# Nanobody design review: guanylate kinase

The target was guanylate kinase, a nucleotide-phosphorylating enzyme, from a bacterium of the candidate phyla. The site was a surface of helix, strand and loop that mixed hydrophobic and charged side chains.

Target sequence: MMQRGSFPHKMVVVTGPPAVGKDAIADELIKWLPLRKVITTTTREPRPGEKRGIDYHFVSKRRFEEMITNDLMVESVQYAGHYYGTQRRDMRRPALEGLVPLLRVDPTEAIEIQQTQPEALVIFLKPQSLSTIKKRLIARGSSLDEIDKRLRLAKEAMRSEPVFAYSVTNLDGKLEETVRTVKKIVRRYLGL

Starting nanobody: EVQLVESGGGLVQPGGSLRLSCVGSGRTFSDPNVGWYRQAPGQEPEFLARIVGSDITTYADSVKGRFTISRDLAKSTVYLQMDYLKPEDTAVYYCNALDGRYDAEAWGQGTQVTVSS

Folding the sequences together gives this model.
């Protein structure tokens, strides 16, 4: 008989549009709060530069579907023809080391988590403006086509903002203020 | 590269106390997230205690009430005070510092603690 419900009560999820700064915020949170980044699982192929066991656990569709059937996933979604999700074992490891799992996922996966995991803290990061995202893409030399694609994805992600209970603006040039705001929310959630 | 050095281990009688130290060397030790672990021969490492920042602490159930983690920021040192030691506390004790990446990235070489009459 398969055991159900053995999962830490608390988790922190940071989500938002592409290029909003999820990683920078998460890195600062981990320095000052008892959090551990969780590696999620996908069926898509690695992109150039992505590493197995660091960016994702990359698995076959069949393997992923077996994990769903055997209740080995805390959450899973289909997005752009691929599965994405989080394994129960990857969520349990932080708790065994006195840490709360921290997930950085796209809004589609974050919505699923908020709906199915009532103990989760989900924070939507939004840019100060869409022009901020455009400036970042220009500064790193993205093509006009890539900039256009990224801005469309960012607009779509921003339409999902009202679904989230917590929303924080990542202010241009003021990462410390944004981190302070997010830390206050997370500290209250953790009872610290 | 940060190197961590554990010290303070040794032989102690059951019911005794030891204080372990974890010191960063080679740079200013500013890592805010430090954990203590132990490993007995033939066993997997066991998490014991964690301190984040100056005052956020977490303990494994097996040591809660007997072990206390603390830090002295001026000395860049994290301590593990171990009281009421039992023979099953015999192990090599390690500290680690987490730097915001996926796994612990800096570990010490360990210090032996032996509890026996």
């Amino acid at each position: 008989m398969m055991q159900r419900g053995s999962f830490p009560h608390k988790m922190v999820v940071v989500t938002g549009p592409p290029a909003v700064g999820k990683d920078a915020i998460a890195d600062e949170l981990i320095k000052w709060l008892p959090l551990r980044k969780v590696i999620t699982t996908t069926t898509r192929e690695p992109r150039p530069g992505e590493k197995r066991g660091i960016d994702y656990h990359f698995v076959s569709k069949r393997r992923f579907e077996e994990m769903i059937t055997n209740d080995l996933m805390v959450e899973s979604v289909q997005y752009a023809g691929h599965y994405y999700g989080t394994q129960r074992r990857d969520m349990r490891r932080p708790a065994l080391e006195g840490l709360v799992p921290l997930l950085r996922v796209d809004p589609t996966e974050a919505i699923e988590i908020q709906q199915t995991q009532p103990e989760a803290l989900v924070i939507f990061l939004k840019p100060q403006s869409l022009s901020t995202i455009k400036k970042r893409l220009i500064a790193r030399g993205s093509s006009l086509d890539e900039i256009d694609k990224r801005l469309r994805l960012a607009k779509e992600a921003m339409r999902s903002e009202p679904v989230f209970a917590y929303s924080v603006t990542n202010l241009d040039g003021k990462l410390e203020e944004t981190v302070r705001t997010v830390k206050k929310i997370v500290r209250r959630y953790l009872g610290l | 590269e940060v190197q961590l050095v554990e010290s303070g281990g040794g032989l102690v009688q059951p019911g005794g106390s030891l204080r372990l130290s974890c010191v960063g060397s080679g740079r200013t030790f500013s890592d805010p997230n430090v954990g203590w672990y132990r490993q007995a021969p033939g066993q997997e490492p066991e998490f014991l205690a964690r301190i984040v920042g100056s005052d956020i602490t977490t303990y494994a159930d097996s040591v809660k009430g007997r072990f206390t983690i603390s830090r002295d920021l001026a000395k860049s040192t994290v301590y593990l005070q171990m009281d009421y030691l039992k023979p099953e506390d015999t192990a090599v004790y390690y500290c680690n510092a987490l730097d915001g990446r996926y796994d612990a990235e800096a570990w010490g070489q360990g210090t032996q603690v032996t509890v026996s009459s």

All structures and outcomes were computed rather than measured, so the predicted effects on binding may be mistaken. Numbering runs sequentially along each chain, not by an antibody scheme.

Initially, the nanobody's framework residues Tyr37 and Phe47 met target Glu97, CDR2 lay over target Pro34, and CDR3 reached target Arg36. Each variant was made from the best design so far, called the reference.

## Variant 1

P32T, V52L and G100D changed one residue in each CDR. Pro32 had rested on target Lys31 and Trp32, Val52 had covered target Trp32, Leu33 and Pro34, and Gly100 had grazed target Ile30 and Lys37. The variant underperformed badly in silico. No reliable pose emerged, leaving the cause unresolved.

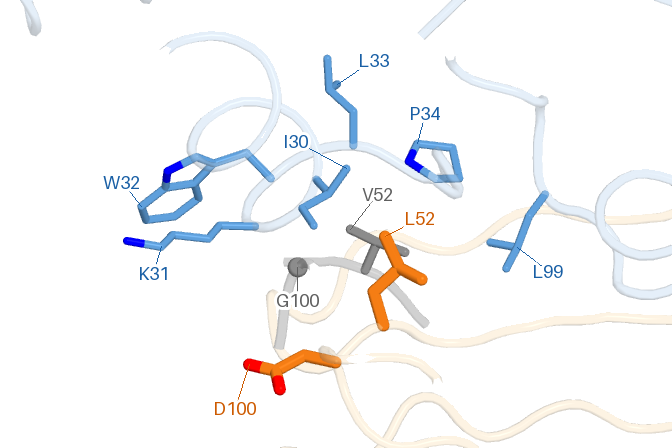
V52L and G100D are shown near target Ile30, Trp32 and Pro34, with old side chains gray, new ones orange and target residues blue. The close-ups each come from a single predicted structure, whose polar contacts are dashed; the text counts only contacts that most of the models share.

## Variant 2

P32Y and N33S in CDR1 came with R101L in CDR3. Pro32 had contacted target Lys31 and Trp32, Asn33 had only brushed the target, and Arg101 had no stable partner. This combination outperformed the reference in silico and replaced it.

In a shifted pose, Leu101 packed against target Asp27 and Ile30, while neither new CDR1 residue held a contact. Binder Thr58 gained target Pro34, and binder Tyr37 lost its packing on target Glu97. Leucine's hydrophobic contact plausibly helped, though it was not tested alone.

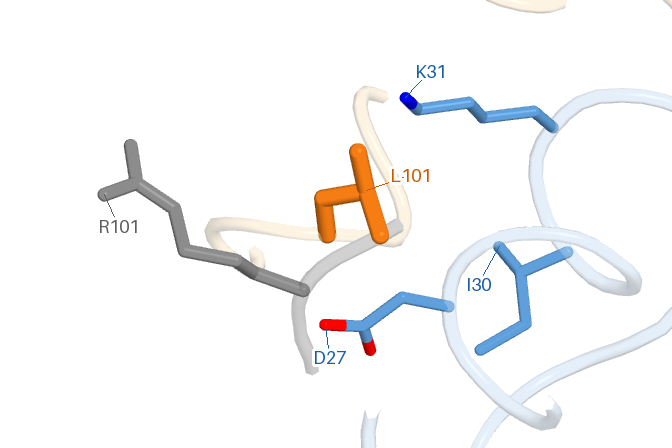
R101L is shown beside target Asp27, Ile30 and Lys31.

## Variant 3

L98R replaced a CDR3 leucine that had leaned on target Arg36. By the model, binding became far less likely. No dependable pose was found, but a long, positive side chain beside the target's arginine may have caused repulsion or crowding.

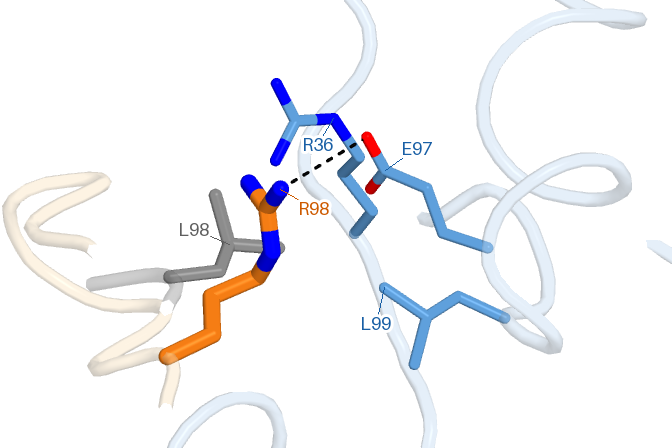
L98R is shown with target Arg36, Glu97 and Leu99.

## Variant 4

I56V in CDR2 joined Y102L and D103E in CDR3. Ile56 had touched target Pro34 and Leu192, Tyr102 had no lasting contact, and Asp103 had formed salt bridges with target Arg36 and Arg93. The model rated this variant more likely to bind, making it the reference.

Val56 kept both hydrophobic contacts, Leu102 had none, and Glu103 bridged only to Arg36. These contacts did not explain the gain.

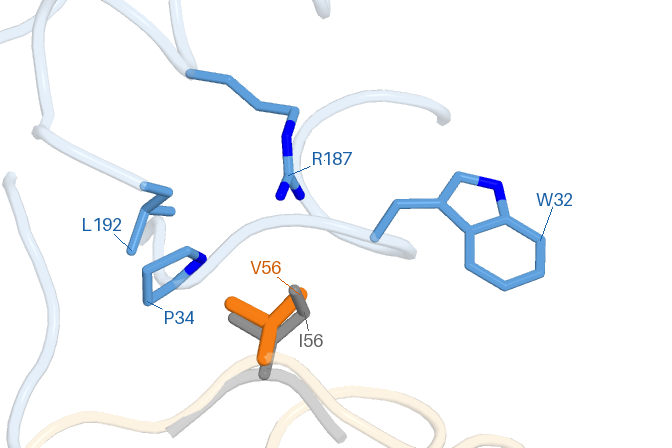
I56V is shown near target Trp32, Pro34 and Leu192.

## Variant 5

G100V added a side chain in CDR3 where glycine had skimmed target Ile30, Arg36 and Lys37. It outperformed the reference in silico and was carried forward.

Val100 packed against Ile30 and Arg36, although binder Leu98 lost its own Arg36 contact. The compact, branched side chain probably filled space between the isoleucine and the arginine's hydrocarbon stem.

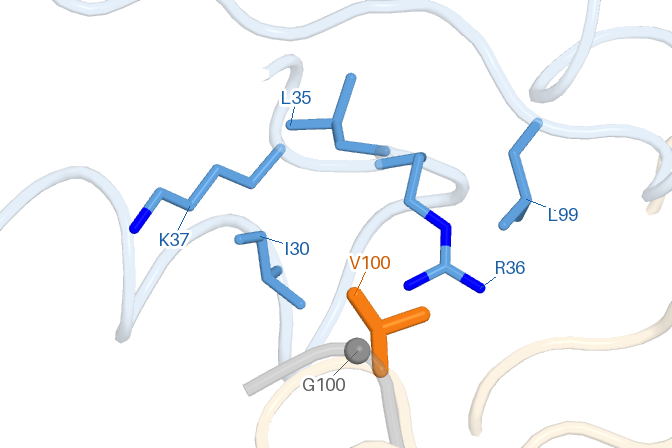
G100V is shown among target Ile30, Arg36 and Lys37.

## Variant 6

R50F, V100N and E103S altered three contacting residues. CDR2's Arg50 had hydrogen-bonded to the backbone of target Glu97 and lain against target Leu99. Val100 had touched target Ile30 and Arg36, and Glu103 had paired with that arginine. The variant was much less likely to bind, by the model.

Its pose was uncertain. Losing a hydrogen-bond donor, a hydrophobic group and a negative charge together could account for the decline.

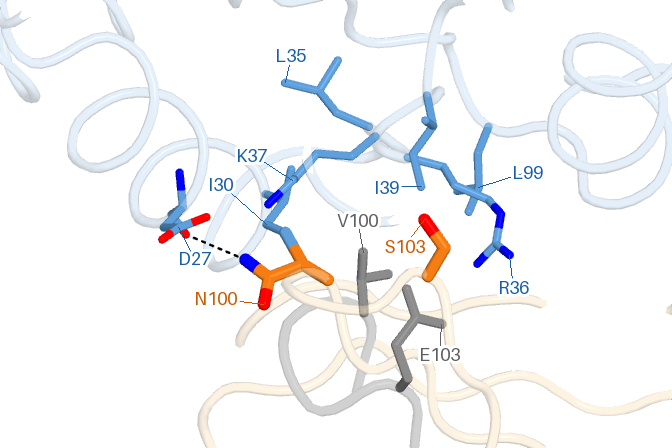
V100N and E103S are shown near target Ile30, Arg36 and Lys37.

## Variant 7

T57S in CDR2 accompanied V100T and L101R. Thr57 had grazed target Leu192, Val100 had contacted target Ile30 and Arg36, and Leu101 now lay across target Asp27, Ile30 and Lys31. In silico, the variant underperformed.

Ser57 still grazed Leu192, but the more polar Thr100 lost Ile30. Arg101 kept leucine's partners while bringing positive charge close to Lys31. Either CDR3 change could have contributed.

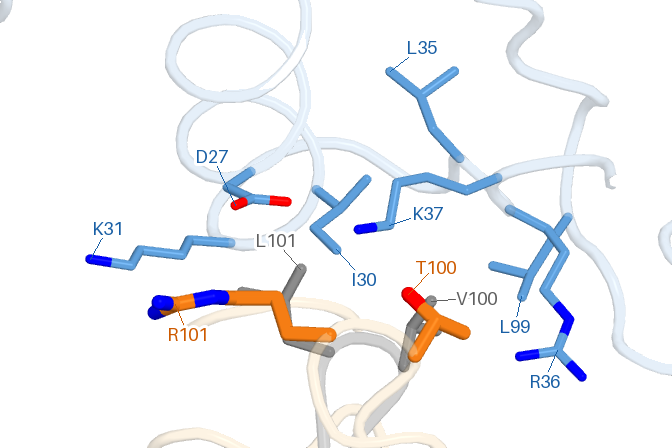
L101R and V100T are shown with target Ile30, Lys31 and Arg36.

## Variant 8

R50L, L101S and E103L replaced, respectively, the hydrogen-bond donor to target Glu97's backbone, the cover over target Asp27, Ile30 and Lys31, and the partner of target Arg36. The modelled likelihood of binding fell sharply.

The nanobody could not be placed with confidence. Leucine could supply neither polar interaction, and serine offered little packing surface, so several losses may have combined.

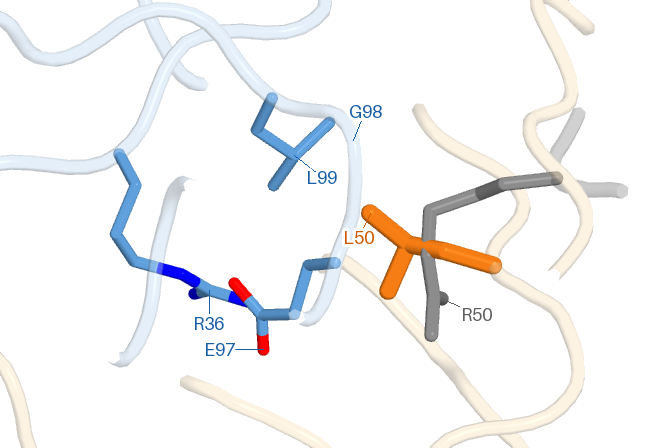
R50L is shown beside target Arg36, Glu97 and Leu99.

## Variant 9

T57H, L101E and E103D changed residues that had brushed target Leu192, packed on target Asp27, Ile30 and Lys31, and bridged to target Arg36, respectively. The reference far outperformed this variant in silico.

No trustworthy pose resulted. Glutamate may have suited the surface around Asp27 and Ile30 poorly, but the mutations' effects were not separable here.

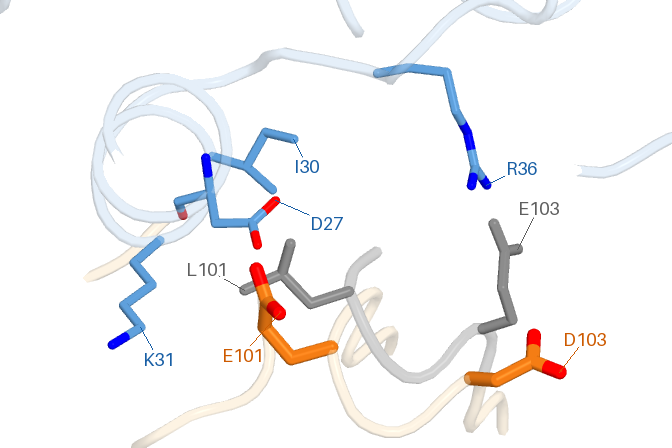
L101E and E103D are overlaid on the reference pose near target Asp27, Ile30, Lys31 and Arg36.

## Variant 10

R50K, L98Y and E103D were combined. Arg50 had bonded to target Glu97's backbone, Leu98 now rested on that same glutamate, and Glu103 had paired with target Arg36. The model judged binding far less likely.

The pose moved. Lys50 formed a salt bridge with Glu97 but sat near the like charge of Arg36, Tyr98 packed on Arg36, and Asp103 had no steady partner. Gains elsewhere included a bridge from binder Glu105 to target Arg93, but binder Tyr37, Phe47 and Thr58 lost contacts with target Leu96, Gly98 and Pro34, respectively. New salt bridges apparently did not compensate for the disturbed fit.

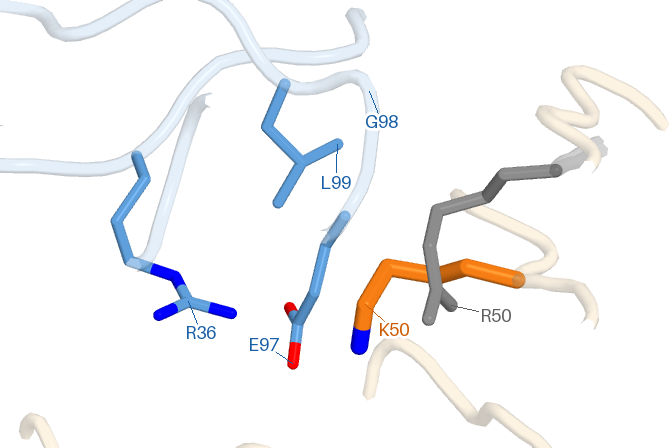
R50K is shown near target Arg36, Glu97 and Leu99.

## Variant 11

V56I, T57S and L98V were all conservative substitutions. Val56 had touched target Pro34 and Leu192, Thr57 had skimmed Leu192, and Leu98 had contacted target Glu97. The variant underperformed by a wide margin in silico.

Ile56 retained only Pro34, Ser57 changed little, and the shorter Val98 left Glu97 and merely brushed target Arg36. Reduced packing was a possible cause.

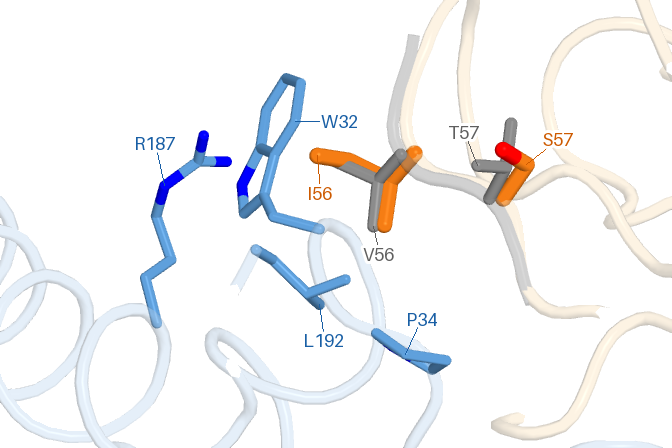
V56I and T57S are shown near target Pro34 and Leu192.

## Variant 12

V100Y put an aromatic ring where valine had met target Ile30 and Arg36. By the model, this made binding less likely.

Tyr100 packed on target Lys31 instead. Binder Leu101 lost that lysine, and binder Glu103 lost its salt bridge to Arg36. The ring was probably too bulky for valine's niche and disturbed its neighbours.

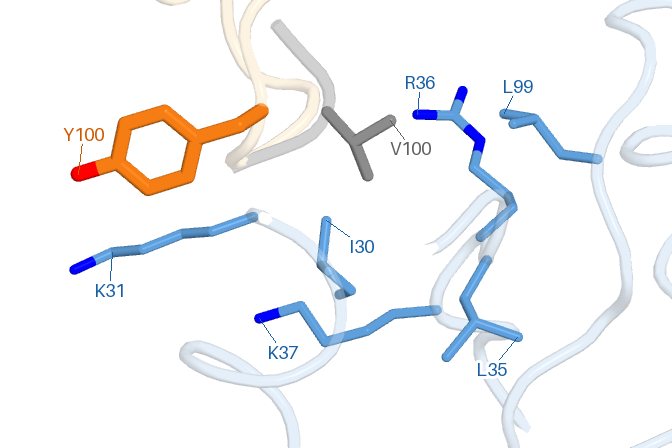
V100Y is shown with target Ile30, Lys31 and Arg36.

## Variant 13

L101E alone changed the leucine spanning target Asp27, Ile30 and Lys31. It underperformed heavily in silico.

Glu101 still touched Ile30 and Lys31, but lost Asp27 and made no salt bridge with the lysine. A carboxylate was probably costly against a hydrophobic residue and near another acid. This mutation might also have sufficed to explain variant 9.

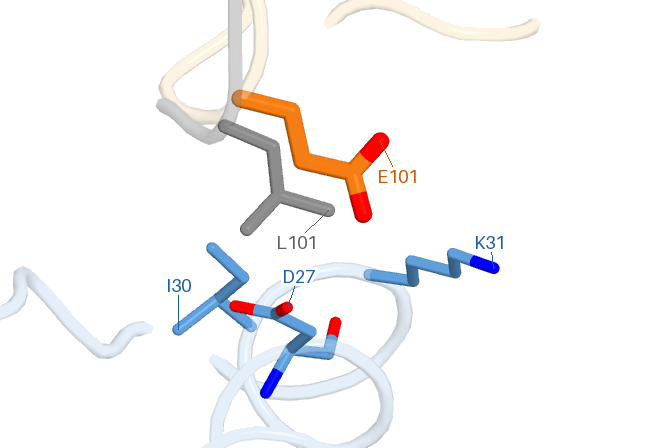
L101E is shown against target Asp27, Ile30 and Lys31.

## Variant 14

V52T, V100P and L101Q replaced aliphatic residues. Val52 had covered target Trp32, Leu33 and Pro34, while Val100 and Leu101 had shared target Ile30. Binding was far less likely in the model's estimate.

The prediction settled on no clear pose. Added polarity may have weakened packing, and proline may have distorted CDR3.

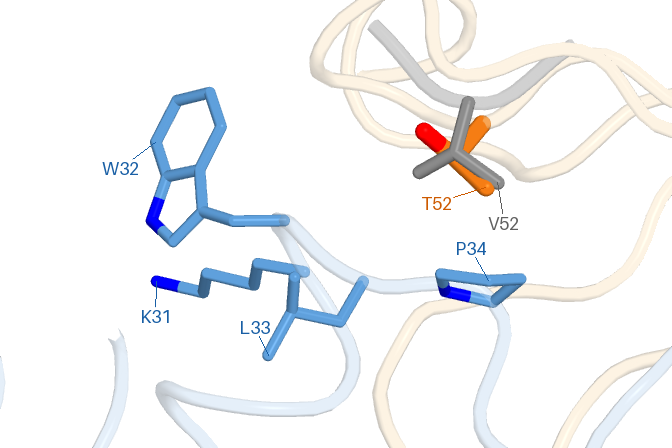
V52T is shown near target Trp32, Leu33 and Pro34.

## Variant 15

T58S and L98T were added together with L101E. CDR2's Thr58 had packed on target Pro34 and hydrogen-bonded to target Gly98's backbone. Leu98 had touched target Glu97, and Leu101 had covered target Asp27, Ile30 and Lys31. The variant greatly underperformed the reference in silico.

It yielded no convincing pose. Because L101E had been so costly alone, little could be inferred about the other mutations.

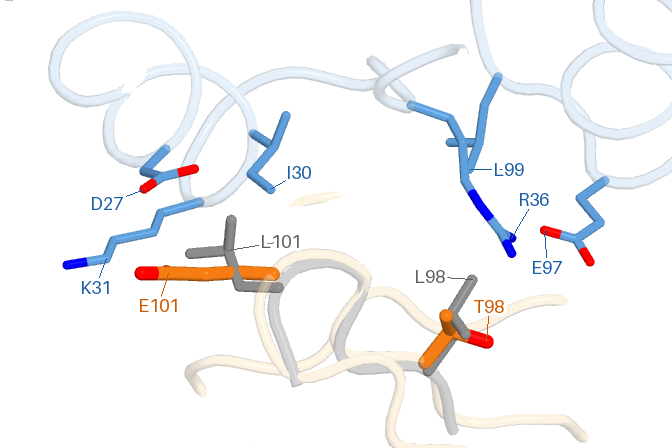
L101E and L98T are shown with target Ile30, Lys31, Arg36 and Glu97.

## The best design

Variant 5 was the overall best, carrying P32Y, N33S, I56V, G100V, R101L, Y102L and D103E. It far outperformed the starting nanobody in silico, with a confidently predicted interface.

Final nanobody: EVQLVESGGGLVQPGGSLRLSCVGSGRTFSDYSVGWYRQAPGQEPEFLARIVGSDVTTYADSVKGRFTISRDLAKSTVYLQMDYLKPEDTAVYYCNALDVLLEAEAWGQGTQVTVSS

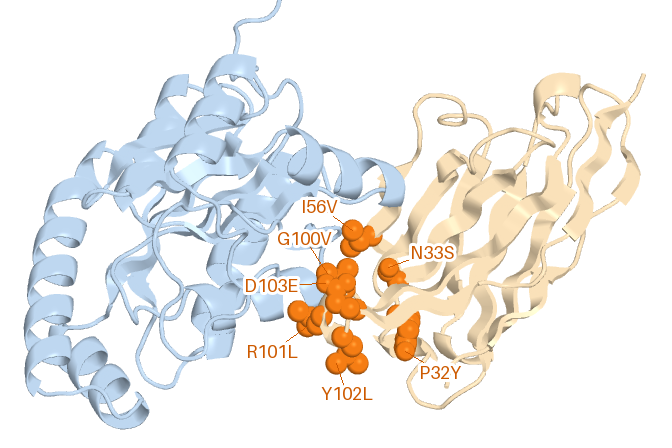
The final complex is shown with the target pale blue, the binder pale orange and side chains that differ from the start as orange spheres.

## What this target wants

The predictions favored aliphatic CDR3 side chains around target Ile30: a compact valine at binder position 100 and leucine at 101. Single mutations supported these choices best, arguing against tyrosine at 100 and glutamate at 101, and also against arginine at 98. Leucine there, packed on target Glu97, remained the preferred choice.

The remaining preferences rested on contacts and combined mutations, so they were less certain. Binder Glu103 supplied an acid for target Arg36. Binder Val52, Val56 and Thr58 fitted modestly sized side chains around target Pro34. Binder Tyr37, Arg50 and Thr58 hydrogen-bonded to the backbone of target Leu96, Glu97 and Gly98, respectively, with binder Phe47 covering that stretch. Every variant replacing Arg50 fared far worse, though always with other mutations. Overall, the predictions favored preserving these backbone bonds and the Arg36 salt bridge, while keeping charge and excess bulk away from target Ile30.